User: What surface of this MipA/OmpV family protein does my nanobody cover?

Target: MTSGDKSRTIKHTLSTLAAAVVLSLGSQQVSAGEWRVGANIAGGKNPFLGEDNDAALIPMIAYKGERFYANLGNPGISYFNGSSNFAGLGYSIVQTDDYNVDLVGRVRAMGLYPEDNDELEGLDDRDPGFDLGVTARWQTGFGELNAQLLADVSDTSDGQEVILSYAYPLKHGQWTLRPELGVSWQSSDLADYYFGVDTDEATARRAVYEVGSTVTPYAGIEFEYAFDQKIDLIGGVGVGRFGDEISDSPIVDEANLAGGYLGLSYKF

Starting nanobody: QLQLVESGGGLVQAGGSLRLSCTASGSALIMGWFRQGPGKEREFVAVIDIPIGFTYYVDSVKGRFTISRDNAKNTLYLQMNSLKSEDTAVYYCAATTLADPSYFYWGKGTRVTVSS

Computed backbone of the complex, before any changes:
Amino acid sequence: MTSGDKSRTIKHTLSTLAAAVVLSLGSQQVSAGEWRVGANIAGGKNPFLGEDNDAALIPMIAYKGERFYANLGNPGISYFNGSSNFAGLGYSIVQTDDYNVDLVGRVRAMGLYPEDNDELEGLDDRDPGFDLGVTARWQTGFGELNAQLLADVSDTSDGQEVILSYAYPLKHGQWTLRPELGVSWQSSDLADYYFGVDTDEATARRAVYEVGSTVTPYAGIEFEYAFDQKIDLIGGVGVGRFGDEISDSPIVDEANLAGGYLGLSYKF
Amino acid sequence: QLQLVESGGGLVQAGGSLRLSCTASGSALIMGWFRQGPGKEREFVAVIDIPIGFTYYVDSVKGRFTISRDNAKNTLYLQMNSLKSEDTAVYYCAATTLADPSYFYWGKGTRVTVSS
């Protein structure tokens, strides 16, 4: 079993669990909300030494009601925005025409399982986490501003993340394009959990390394093409770059983030 | 970079059948068929997600048309049965890839004429 097989297994397991949760919530609700189901192929650069680039087939299920929403396999540009949102819940506490403030819970789907990776011998696993937080979104005359504040509540990293972003949605015919620019700030606890090297993980070739807080700028574009009222093509591509605090880690050999996804989404 | 070549169009009597083919020069993830009838804009017909095999059809062709693929040959098919005069159109194969996901690659089209 290769190092990539364990990563794929975790992604599939998380997909299955979140699908079950969303379907269970939907079956309990007689609601005017919108359901979406779909699947996408997603891929991107893996930052860790000795790891192959990622590629996965990801089922997607989402529910959106008036205030509550839930999703699994959220299609996104997760490698470069610092917020690997695979599954999550949200509740809008403020909704106006111009801005929204939501309480959110999200699975941080980042992991490293070095057992089949000779370059990372002796390194402990890095597990996915679960964050709680708040998001705010403002619709302005020149685009959409977004802020996200997230904190680990799963005893994984005990870290925090702040994401600030700007997007300019464009509609033309059946296409909707959403270019986005942003930055992610990660606390030292968050970055160090994934990219640091503890004393008991050090080797002759891999020194102890503590990761300070770091900023990751990113840019990308997401898009939809409406085939008709029920089925869309969905996709996105993006790039980003880890700050030196991460890129200098002995267990990181790719600081440039790049990835994308492509799939279909069905509404009912 | 991805090239699509359609074939299989022709003249057919109403109620008849045709099978269109589209061969791709490489791997595509989402493929589909569109058509453009006389004096009309290009419209969606059917789409398939190549890895999973999920299919979806516009209502006017459901039950009559079947989209399928042969991954070993990089070929997409459209089996058209119970053809009607309103199915007369130039049929275009379309595809997108992860490398260019916001871009449709198009074939040159193949003409289908359904006579009454």

Expert: It covers a largely hydrophobic face of the target's strands, including Phe223, Leu233, Leu262 and Leu264, plus a loop carrying Phe227 and Asp228. All structures and binding changes here are computed, and none is confirmed by measurement. Numbering runs sequentially along each chain, without an antibody scheme.

User: Does mutating the binder's leucine 29 to valine reduce affinity?

Expert: No, predicted affinity increases. Leu29 rests against the target's Leu262, while Val29 touches both Leu262 and Ile41. The shorter, branched side chain may fit these strands more neatly. This candidate becomes the incumbent, the design that further mutations build on.

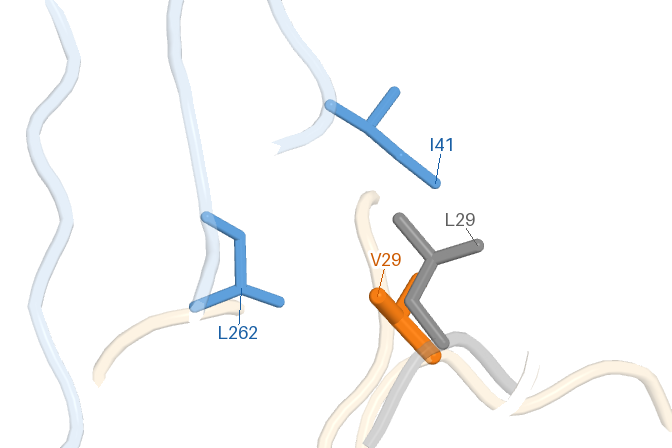
Leucine 29 to valine beside target Ile41 and Leu262, with the old side chain gray, the new one orange and target residues blue. In every panel, a dashed line is a polar contact in that particular model; the text follows the consensus of the predictions, so the two can differ.

User: Does phenylalanine 54 to isoleucine retain, exceed or fall short of the incumbent's binding?

Expert: It falls short in the prediction. Phe54 lies against the target's Ile231 and Leu264, whereas isoleucine only grazes Ala39. Hydrophobicity without the ring's reach seems insufficient, so Phe54 stays.

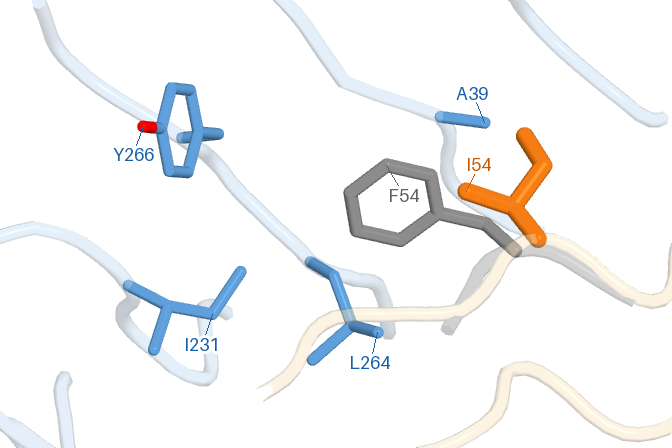
Phenylalanine 54 to isoleucine, with target Ala39, Ile231, Leu264 and Tyr266.

User: I need a binder at least as good as the incumbent. Does proline 101 to serine clear that bar?

Expert: No, it is predicted to fall far short. Pro101 contacts the target's Phe223 and Leu262, and the serine candidate has no reliable placement. Proline probably supplies both a nonpolar surface and useful loop rigidity.

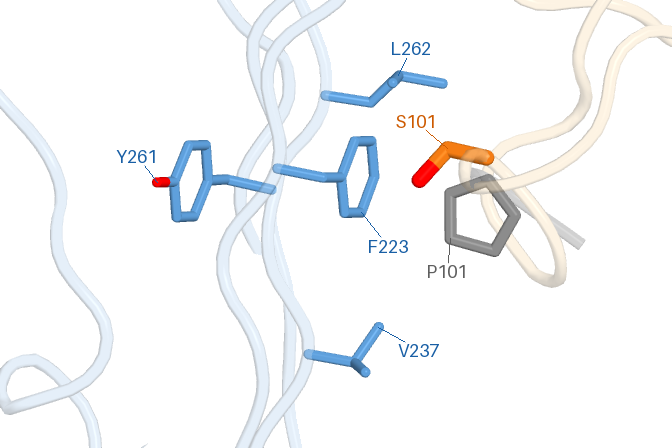
Proline 101 to serine, overlaid on the earlier pose, with target Phe223, Val237, Tyr261 and Leu262.

User: Is valine 47 to serine a gain or a loss for binding?

Expert: A large predicted loss. Val47 sits against the target's Phe227 and Leu264; with serine, the binding arrangement is uncertain. A hydroxyl is likely a poor partner for those oily side chains.

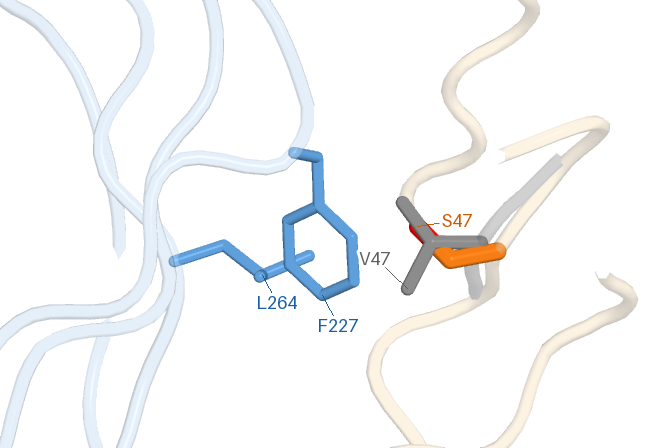
Valine 47 to serine, overlaid on the earlier pose, with target Phe227 and Leu264.

User: Does phenylalanine 104 to tryptophan reduce affinity?

Expert: Yes, computed affinity drops sharply. Phe104 nestles among the target's Trp175, Tyr225, Phe227 and Leu233. The larger indole may overcrowd this mostly aromatic cluster, though there is no dependable pose to confirm that.

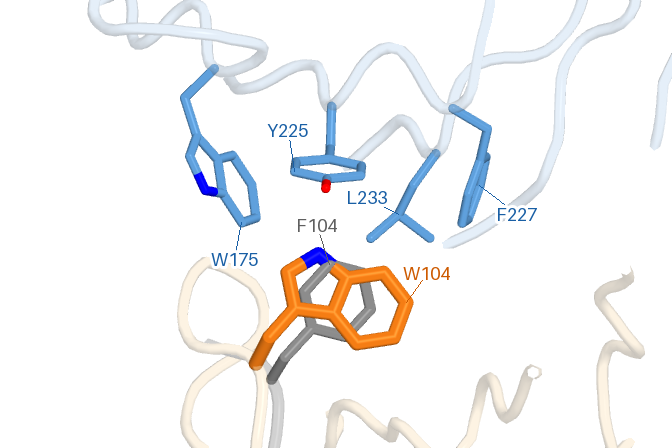
Phenylalanine 104 to tryptophan, with target Trp175, Tyr225, Phe227 and Leu233.

User: How does valine 47 to tryptophan compare with the incumbent?

Expert: Its predicted binding falls far short. Valine's fit against target Phe227 and Leu264 gives way to an uncertain complex. Together with the serine result, this suggests the position needs something both nonpolar and compact.

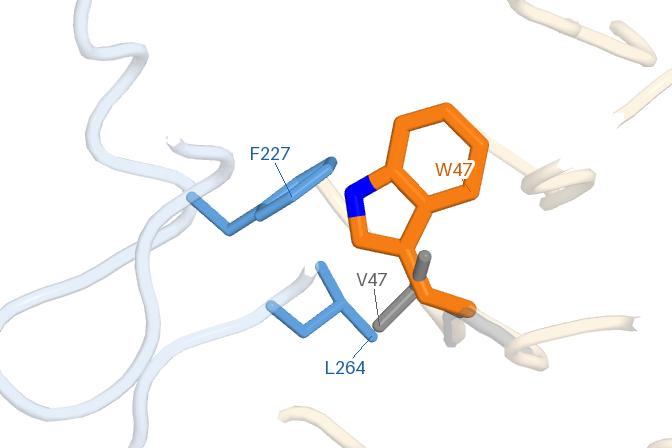
Valine 47 to tryptophan, overlaid on the earlier pose, with target Phe227 and Leu264.

User: Does serine 102 to tryptophan at least match the incumbent?

Expert: No, it is expected to bind far worse. Ser102 touches the target's Phe223, but the tryptophan candidate cannot be placed with confidence. Aromatic rings can pair favorably, yet there may be no room for one here.

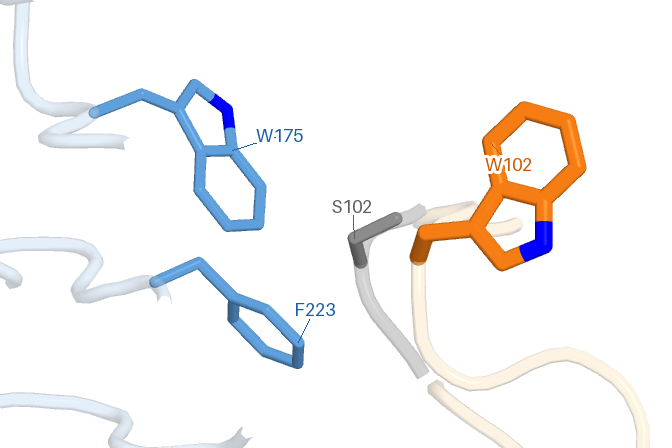
Serine 102 to tryptophan, overlaid on the earlier pose, with target Trp175 and Phe223.

User: Would you call aspartate 49 to proline a gain or a loss?

Expert: A large loss, as modelled. Asp49 only brushes the target's Ala39 and Leu264, so lost contacts hardly explain it. Proline yields no trustworthy pose, perhaps because it restricts the binder's backbone and removes a hydrogen-bond donor.

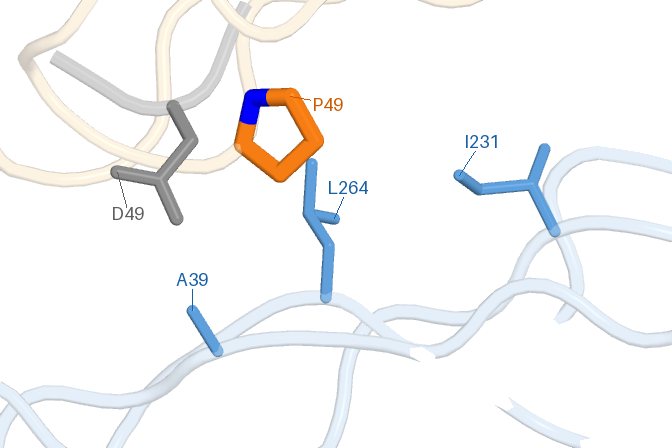
Aspartate 49 to proline, overlaid on the earlier pose, with target Ala39, Ile231 and Leu264.

User: Does phenylalanine 104 to leucine weaken binding?

Expert: Yes, predicted binding weakens greatly, and no clear pose emerges. Leucine is hydrophobic but lacks the flat ring that meets target Trp175, Tyr225, Phe227 and Leu233, so it may underfill the site.

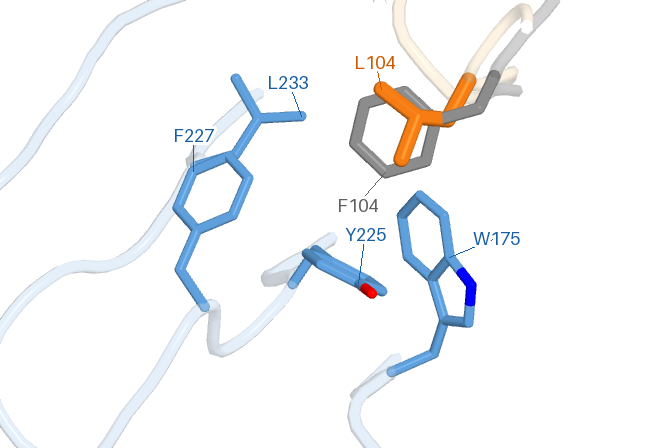
Phenylalanine 104 to leucine, with target Trp175, Tyr225, Phe227 and Leu233.

User: Does aspartate 49 to phenylalanine retain, exceed or fall short of the incumbent's binding?

Expert: It is predicted to exceed it. Where aspartate scarcely reaches the target, Phe49 contacts its Ala39, Asn40, Leu57, Gly263 and Leu264. Replacing a charge with a broad nonpolar ring plausibly fills a gap over these strands. The binder's Ile52 loses its contact with target Ala39, apparently an affordable cost. This candidate is the new incumbent, carrying Val29 and Phe49.

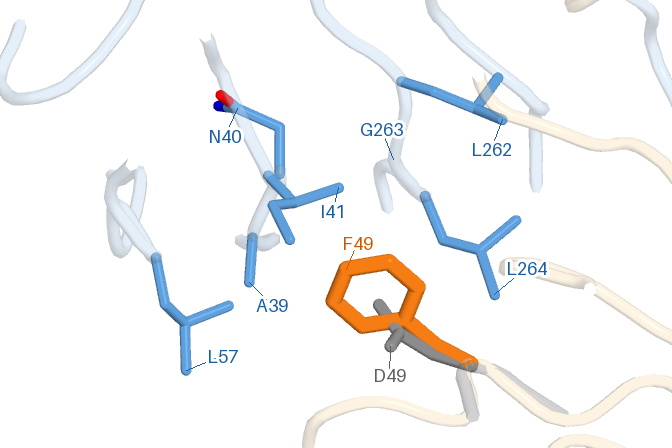
Aspartate 49 to phenylalanine, with target Ala39, Asn40, Ile41, Leu57, Leu262, Gly263 and Leu264.

User: Does tyrosine 56 to methionine clear the bar that incumbent sets?

Expert: No, it misses widely in the prediction, leaving the pose unresolved. Tyr56 hydrogen-bonds to the target's Asp228 and also leans on Ile231 and Tyr266. Methionine has neither the hydroxyl nor the ring, and either absence could matter.

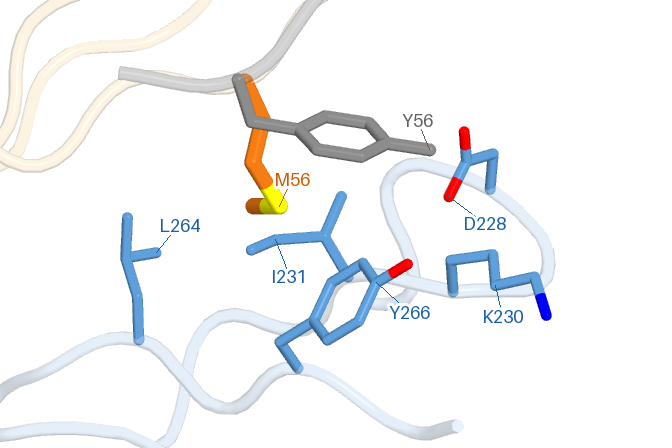
Tyrosine 56 to methionine, overlaid on the earlier pose, with target Asp228, Lys230, Ile231, Leu264 and Tyr266.

User: Is serine 102 to arginine a gain or a loss?

Expert: A large computed loss. Both residues touch the target's Phe223, so the contacts do not explain the difference. A long, charged side chain may be hard to accommodate beside that ring.

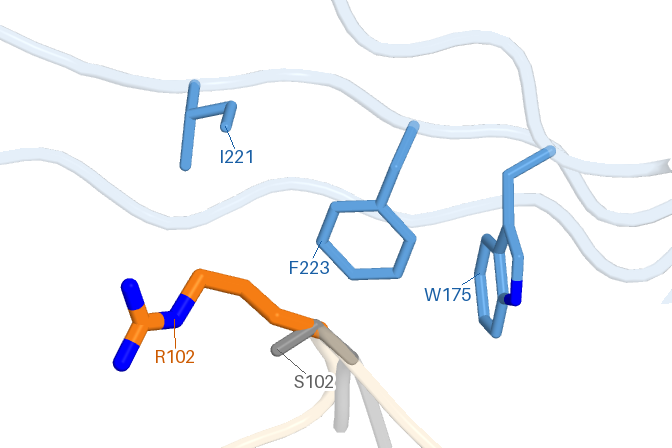
Serine 102 to arginine, with target Trp175, Ile221 and Phe223.

User: Does phenylalanine 104 to threonine lower affinity?

Expert: Yes, predicted affinity falls steeply, with no convincing bound arrangement. Small, polar threonine probably cannot replace the ring amid target Trp175, Tyr225, Phe227 and Leu233. With tryptophan and leucine also disfavored, the site appears to select for phenylalanine's size and shape.

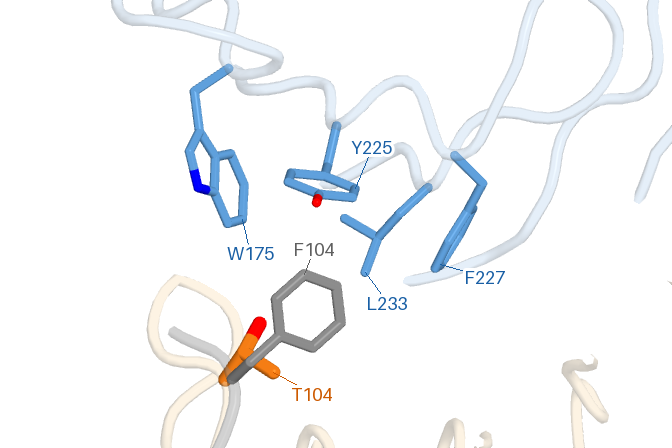
Phenylalanine 104 to threonine, overlaid on the earlier pose, with target Trp175, Tyr225, Phe227 and Leu233.

User: Where does serine 102 to glycine stand against the incumbent?

Expert: Its modelled binding exceeds the incumbent's. Serine presses on target Phe223, while glycine only skims Phe223 and Trp175. Elsewhere, the binder's Pro51 picks up contact with target Ile41. Removing the side chain may relieve crowding or let the loop settle differently. This candidate takes over as incumbent.

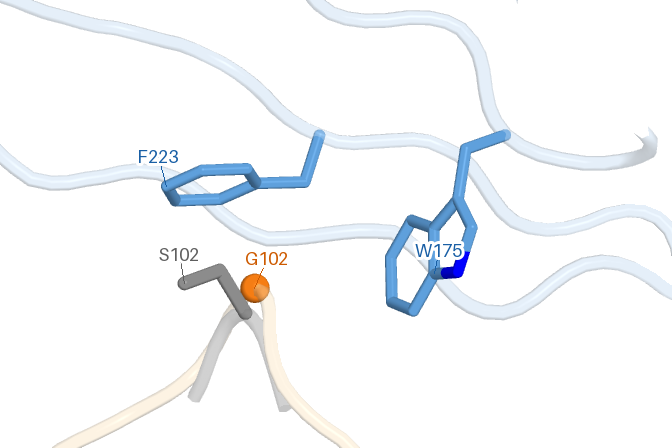
Serine 102 to glycine, with target Trp175 and Phe223.

User: Is glycine 102 to valine at least as good as that?

Expert: No, it is predicted to fall short. Valine restores packing against target Phe223, and binder Tyr56 gains contact with target Lys230, but binder Thr96 loses target Leu262. Bulk here may shift the wider interface, so Gly102 stays.

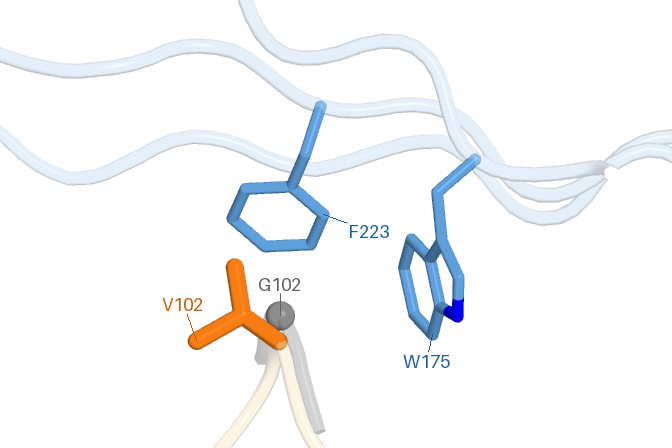
Glycine 102 to valine, with target Trp175 and Phe223.

User: Which candidate ranks highest overall?

Expert: The one combining leucine 29 to valine, aspartate 49 to phenylalanine and serine 102 to glycine. Its predicted binding is far better than the starting nanobody's, and its interface is modelled with confidence.

Final nanobody: QLQLVESGGGLVQAGGSLRLSCTASGSAVIMGWFRQGPGKEREFVAVIFIPIGFTYYVDSVKGRFTISRDNAKNTLYLQMNSLKSEDTAVYYCAATTLADPGYFYWGKGTRVTVSS

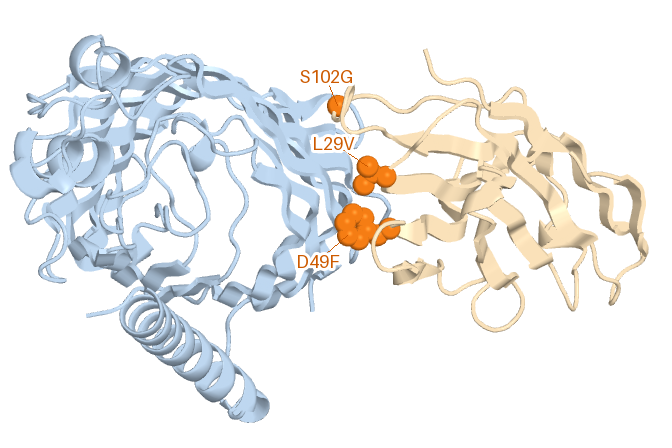
The whole final complex, with the target pale blue, the binder pale orange and side chains differing from the start as orange spheres.

User: What does this target want from a binder?

Expert: The predictions favor nonpolar side chains sized to each site. On the binder, that means phenylalanine at 49 and 54 around target Leu264, and at 104 in the target's aromatic cluster. They favor compact valines at 29 and 47, proline at 101, glycine at 102, and tyrosine at 56 with its hydrogen bond to target Asp228. Binder Ile30, Phe34, Phe44 and Thr96 also line the interface, though no mutation tests them.

The predictions argue against added bulk at 47 or 102, serine at 47 or 101, proline at 49, and giving up the rings at 54, 56 or 104. Shape appears to matter as much as hydrophobicity: a large ring suits position 49, while position 102 fares best with no side chain at all.